The target was a DUF465 domain-containing protein from Alcanivoracaceae, possibly a single domain of the full protein. Its binding site was largely helical and mixed charged side chains with exposed hydrophobic ones.

Target sequence: MLGEIHSIHHEFPEHHARIDDLARSDPGFRSQIQEHDKLDKRIRGLELRESPIGDEEMEALKRHRLQLKDQILKRLLNGA

Starting binder, a nanobody (VHH): QVQLQESGGGLVQPGGSLRLSCAASGFTVDTYIMSWVRQAPGEGREWVSDIMNNTGTAFYADSVKGRFTIARDNVKNTLYLLMDSLKSDDTAVYYCARFDGDDDTDYGTEYWGQGTQVTVSS

Modelled complex:
Amino acid sequence: MLGEIHSIHHEFPEHHARIDDLARSDPGFRSQIQEHDKLDKRIRGLELRESPIGDEEMEALKRHRLQLKDQILKRLLNGA
Amino acid sequence: QVQLQESGGGLVQPGGSLRLSCAASGFTVDTYIMSWVRQAPGEGREWVSDIMNNTGTAFYADSVKGRFTIARDNVKNTLYLLMDSLKSDDTAVYYCARFDGDDDTDYGTEYWGQGTQVTVSS
Repeated sequence: MLGEIHSIHHEFPEHHARIDDLARSDPGFRSQIQEHDKLDKRIRGLELRESPIGDEEMEALKRHRLQLKDQILKRLLNGA
Repeated sequence: QVQLQESGGGLVQPGGSLRLSCAASGFTVDTYIMSWVRQAPGEGREWVSDIMNNTGTAFYADSVKGRFTIARDNVKNTLYLLMDSLKSDDTAVYYCARFDGDDDTDYGTEYWGQGTQVTVSS
């Protein structure tokens, strides 16, 4: 399905409270969430529009989103 | 009030260079994903480049990679597109755009400038 939502809250429903707590107390973590979620919206917009983005560039955007998601998960699980 | 105003376009020979500017008002350019998009005559709009709001990481369409550089100046609140090694295929009206993200529940709402013409011909 085109334009599927991948926001951090949608990706980690079991961690909602911890995400909210960390975002309140850690500006760096909040910035990671914001960049991930804005990038997710951008990827959805490009997929839903007949944008002439190449497959390689779309993969690069999705890799960047995945890297942010992995960094965020690391913070959620490690508490570091 | 959000406004975007492109400038810097013109007529250049193949292999030439141009720097496009996009003066922004009503917001700061480092708080949104900012984009360049172009439209050649008789064609749809083609995405050119994005710059990420927080990290400043840039992404480019294959057709312009290695030749174009997106940049921003937070002091002047201005977005730039530095274009090198211009080709006739780069002839288009170039628009800058602000991607509405966290402050808007409606995907695909973007503010656009009026565009600046770039013409590459010998």

All structures and outcomes reported here were predicted by a structural model and, though plausible, have not been verified by experiment. Each design was made from the best one so far, called the template. Residues are numbered sequentially along each chain, not by an antibody scheme.

## Design 1: position 59

Changing phenylalanine 59 to tyrosine in the binder's CDR2 was expected to leave affinity intact. Phe59 lay against target Ala60, Leu61 and His64, whereas tyrosine kept only His64. Elsewhere, binder Lys65 lost its salt bridge to target Glu57, while binder Asp103 gained a backbone hydrogen bond to target Lys41. Such changes may have cancelled out, and the template was kept.

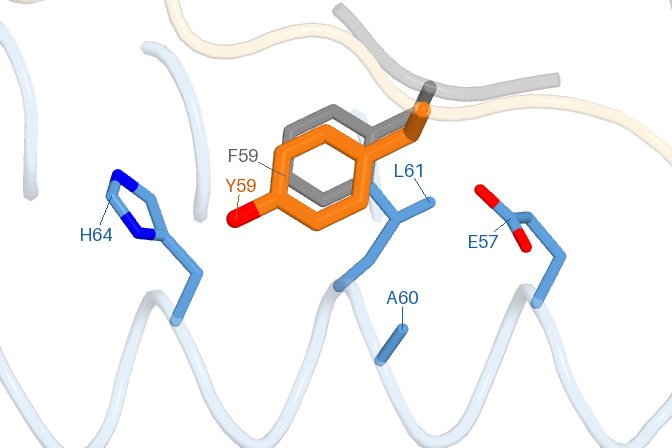
Phenylalanine 59 to tyrosine near target Ala60, Leu61 and His64, with the old side chain gray, the new one orange and target residues blue. Dashes in these pictures mark polar contacts in a single prediction; the text counts only contacts that most of the models share.

## Design 2: position 102

The substitution evaluated was aspartate 102 to leucine in CDR3, and the result was a looser predicted binder than the template. Asp102 had formed a salt bridge with target Lys38, which leucine cannot make. The variant could not be placed reliably, so its own contacts were unknown.

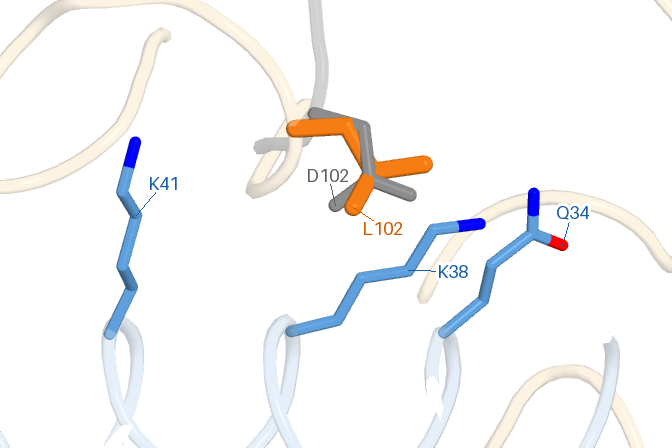
Aspartate 102 to leucine near target Gln34, Lys38 and Lys41.

## Design 3: position 102

The aspartate 102 to tryptophan mutant looked like a step backward in the model. It too lacked a dependable pose. Two quite different hydrophobic residues had now fallen short, suggesting that a negative charge beside target Lys38 mattered more than added surface.

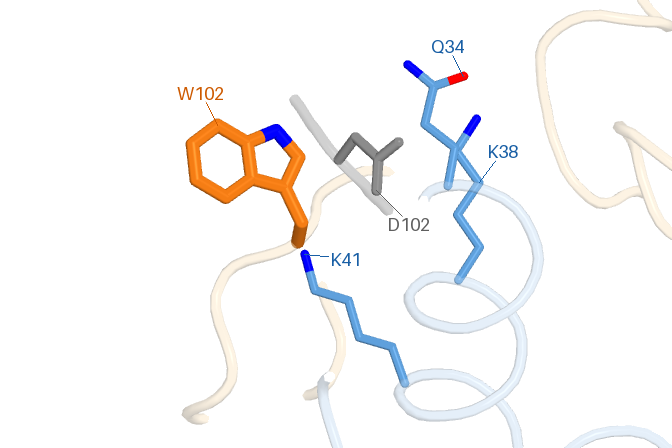
Aspartate 102 to tryptophan, overlaid on the template's pose, near target Gln34, Lys38 and Lys41.

## Design 4: position 35

Between the template and the serine 35 to aspartate variant, the better predicted binder was the template. Ser35, in CDR1, hydrogen-bonded to target Arg42. An acid might seem a natural partner for arginine, but binder Asp50 and Glu110 already paired with it, and a third carboxylate may have crowded them. The variant's placement was uncertain.

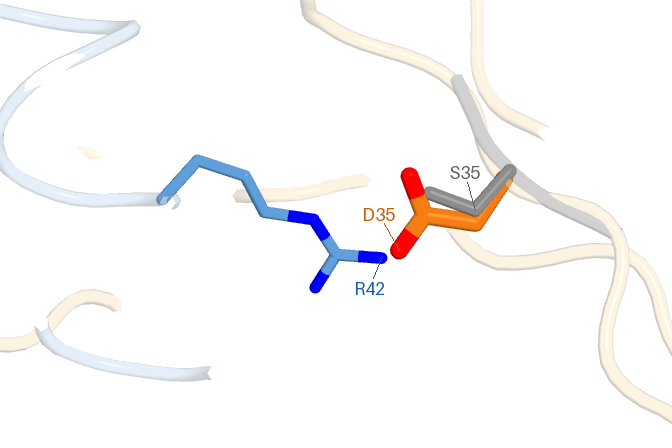
Serine 35 to aspartate, overlaid on the template's pose, beside target Arg42.

## Design 5: position 52

Changing methionine 52 to isoleucine in CDR2 was expected to lower affinity. Met52 rested on target Leu39, which a shorter, branched side chain might not reach, although no reliable pose was available to confirm this.

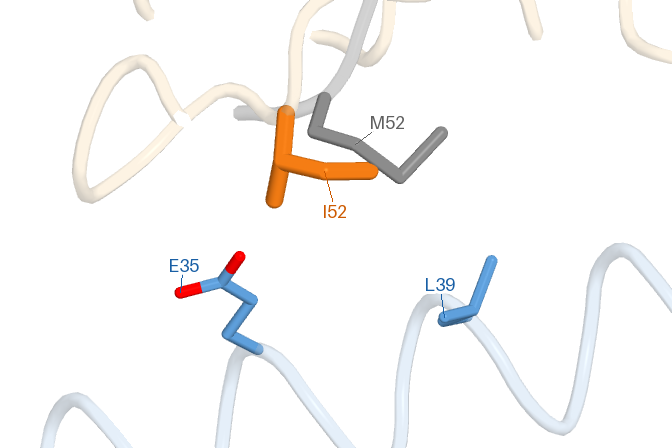
Methionine 52 to isoleucine near target Glu35 and Leu39.

## Design 6: position 54

Asparagine 54 to phenylalanine in CDR2 gave a tighter predicted binder than the template. Phe54 retained the asparagine's packing against target Ser31 and Glu35, extended it to Gln32, and added a backbone hydrogen bond to Glu35. Binder Trp47 also reached target Leu46. The ring probably helped by covering more of the helix surface, and this design became the template.

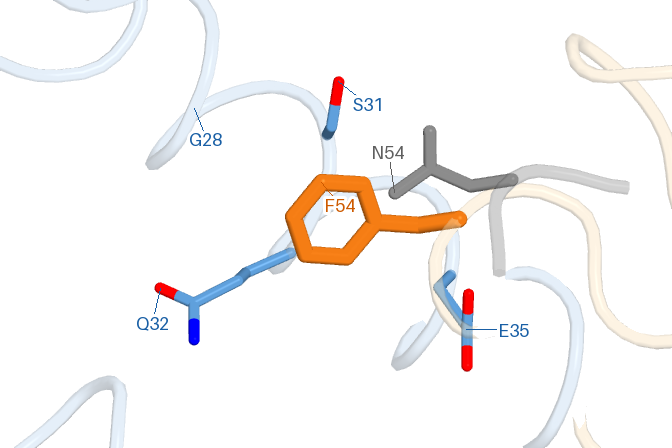
Asparagine 54 to phenylalanine near target Ser31, Gln32 and Glu35.

## Design 7: positions 50 and 55

The CDR2 mutant combining aspartate 50 to arginine with threonine 55 to glutamate looked like a large step backward in predicted binding. In the template, Asp50 formed a salt bridge with target Arg42, and Thr55 hydrogen-bonded to target Glu35 and His64. Both substitutions could have brought like charges together, but the model found no convincing pose, and their effects could not be separated.

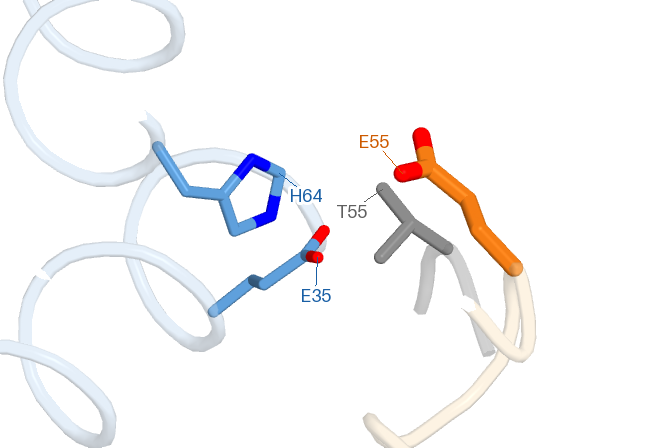
Threonine 55 to glutamate near target Glu35 and His64.

## Design 8: position 54

Of the template and the phenylalanine 54 to aspartate variant, the template was predicted to bind better. The variant's contacts could not be established. It plausibly suffered from losing the ring's packing on target Ser31, Gln32 and Glu35 and from setting an acid near that glutamate.

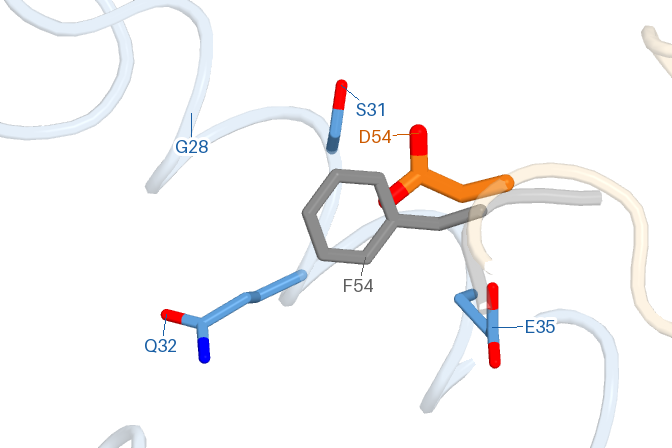
Phenylalanine 54 to aspartate near target Ser31, Gln32 and Glu35.

## Design 9: positions 55 and 101

Together, threonine 55 to asparagine in CDR2 and glycine 101 to alanine in CDR3 were expected to raise affinity. Asn55 kept a hydrogen bond to target Glu35 but gave up threonine's other contacts with Glu35 and His64. Ala101 preserved glycine's backbone hydrogen bond to target Lys41 and added packing against Lys38, whose long aliphatic stem suits a methyl group. The binder also shifted, bringing its Ile33 against target Arg42. This design alone could not apportion the gain, and both substitutions were carried forward.

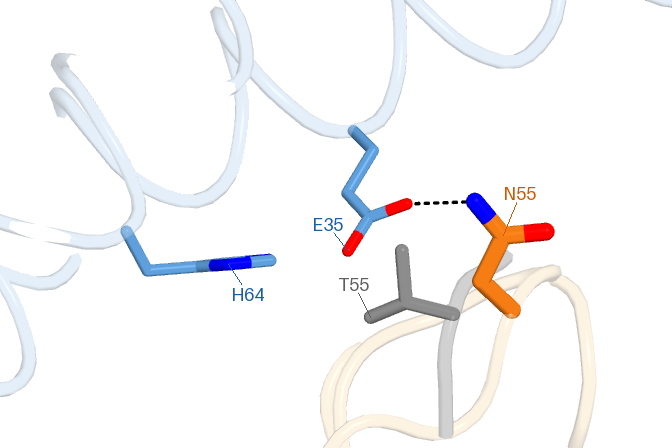
Threonine 55 to asparagine near target Glu35 and His64.

## Design 10: position 50

Aspartate 50 to glutamine produced a looser predicted binder than the template. The salt bridge to target Arg42 became a hydrogen bond from a neutral amide, and several contacts elsewhere changed. Because glutamine still reached the arginine, the missing charge was the likeliest cause.

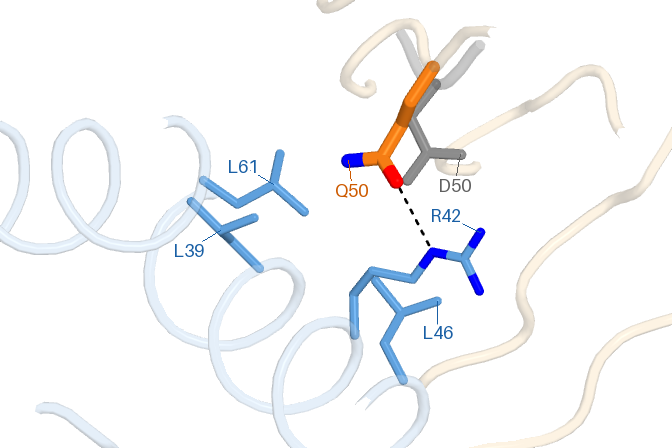
Aspartate 50 to glutamine among target Leu39, Arg42, Leu46 and Leu61.

## Design 11: positions 59 and 107

The mutant pairing phenylalanine 59 to leucine with tyrosine 107 to glutamine looked like a major setback in the model. Phe59 had covered target Ala60, Leu61 and His64, while Tyr107 in CDR3 lay on target Arg44 and Leu48. No trustworthy pose remained. Lost aromatic packing was a reasonable explanation, though either position could have dominated.

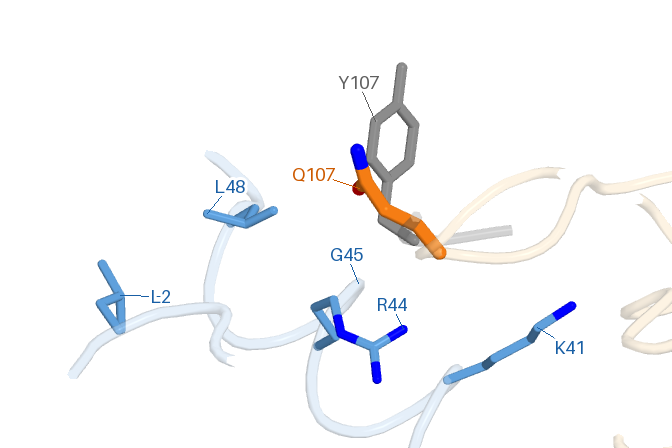
Tyrosine 107 to glutamine near target Lys41, Arg44, Gly45 and Leu48.

## Design 12: positions 52 and 54

Compared with a variant carrying methionine 52 to phenylalanine and phenylalanine 54 to asparagine, the template was by far the better predicted binder. Met52 had fitted among target Glu35, Leu39 and His64, and Phe54 by then rested on target Ser31 and Gln34. The variant, which could not be placed with confidence, undid the favorable substitution of design 6. A rigid ring may also have fitted poorly where flexible methionine had been.

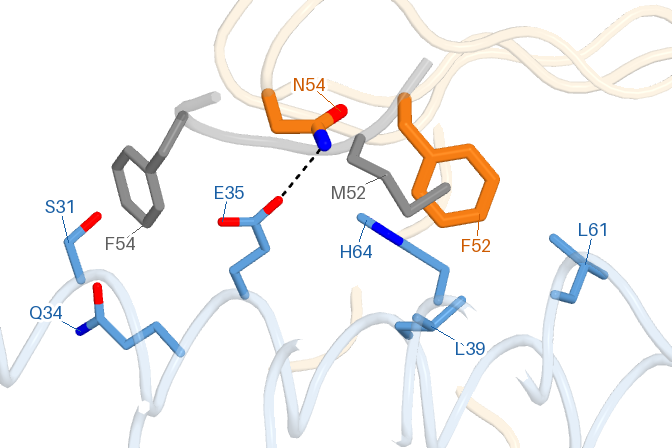
Methionine 52 to phenylalanine and phenylalanine 54 to asparagine near target Ser31, Gln34, Glu35, Leu39 and His64.

## Design 13: position 55

Changing asparagine 55 to aspartate was expected to leave affinity about the same. The hydrogen bond to target Glu35 gave way to a close approach of like charges, but a new hydrogen bond to target His64 may have compensated. The template retained Asn55.

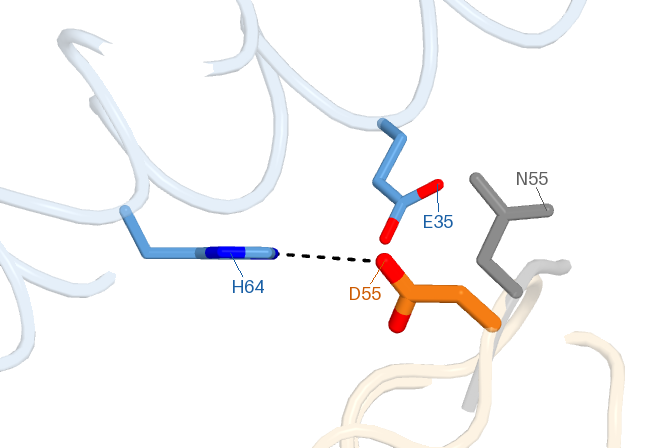
Asparagine 55 to aspartate near target Glu35 and His64.

## Design 14: position 53

Asparagine 53 to proline in CDR2 yielded a much tighter predicted binder than the template. Both residues packed against target Glu35, so local contacts did not explain the gain. Elsewhere, binder Asp102 regained its salt bridge to target Lys38, and binder Arg45 lost a backbone hydrogen bond to target Arg49. Proline restricts the backbone and may have held the loop in a shape suited to binding. This design became the template.

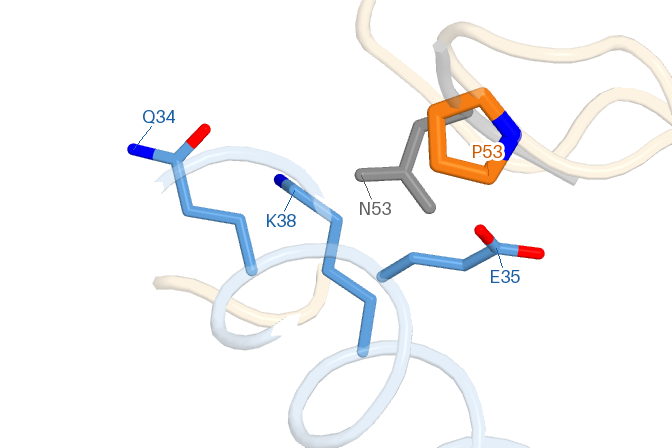
Asparagine 53 to proline near target Gln34, Glu35 and Lys38.

## Design 15: position 55

The asparagine 55 to threonine mutant looked like a wash in predicted binding. Asn55 now only grazed target Glu35, and threonine restored packing and hydrogen bonds there without evident benefit, so the template stood. This indifference suggested that Ala101 had supplied the gain in design 9, although Pro53 had since altered the context.

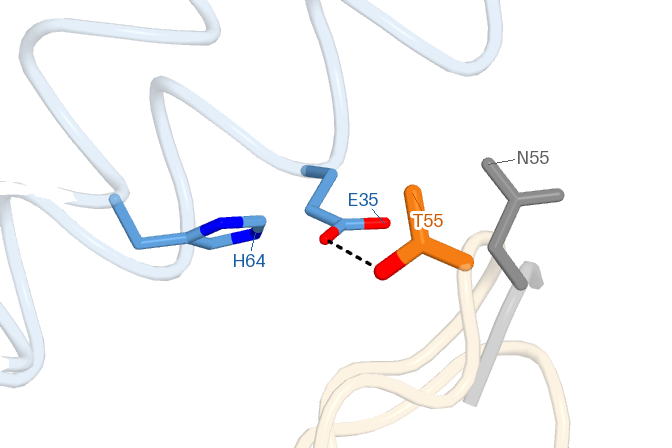
Asparagine 55 to threonine near target Glu35 and His64.

## Design 16: position 35

Of the template and the serine 35 to threonine variant, neither was predicted to bind better. Both residues hydrogen-bonded to target Arg42, and the extra methyl group appeared to be tolerated. Ser35 was retained.

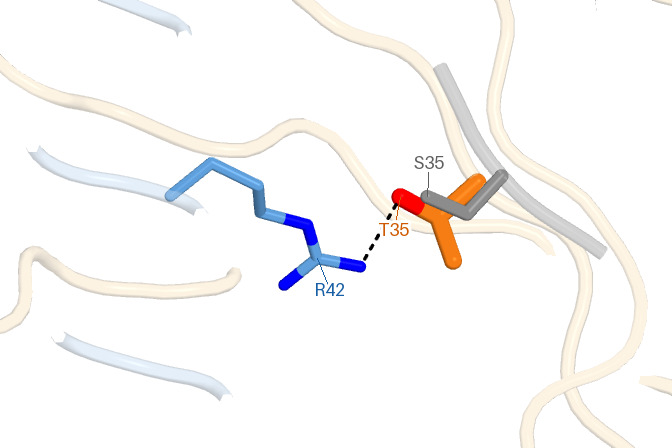
Serine 35 to threonine beside target Arg42.

## What the predictions favored

Design 14 was the best overall and was predicted to bind far better than the starting nanobody. It carried asparagine 53 to proline, asparagine 54 to phenylalanine, threonine 55 to asparagine and glycine 101 to alanine, and its interface was modelled with confidence.

Final sequence: QVQLQESGGGLVQPGGSLRLSCAASGFTVDTYIMSWVRQAPGEGREWVSDIMPFNGTAFYADSVKGRFTIARDNVKNTLYLLMDSLKSDDTAVYYCARFDADDDTDYGTEYWGQGTQVTVSS

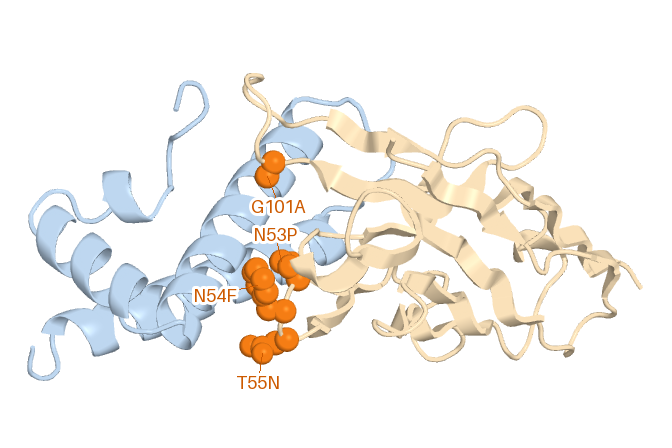
The final complex, with the target pale blue, the binder pale orange and side chains that differ from the start as orange spheres.

The predictions favored a binder that met the target's basic residues with well-placed acids: Asp50 for target Arg42 and Asp102 for target Lys38. Binder Asp103 and Glu110 also formed salt bridges but were never varied. For packing against the helices, the preferred binder residues were flexible methionine at 52, rigid proline at 53, an aromatic ring at 54 and probably alanine at 101. The rings of Phe59 and Tyr107 appeared worth keeping, though they were removed only together. Position 35 accepted either small hydroxyl residue, and position 55 tolerated asparagine, threonine or aspartate.

The predictions argued against removing the charge at binder positions 50 or 102, adding an acid at 35 or 54, placing branched isoleucine at 52, or stripping aromatic rings from the interface.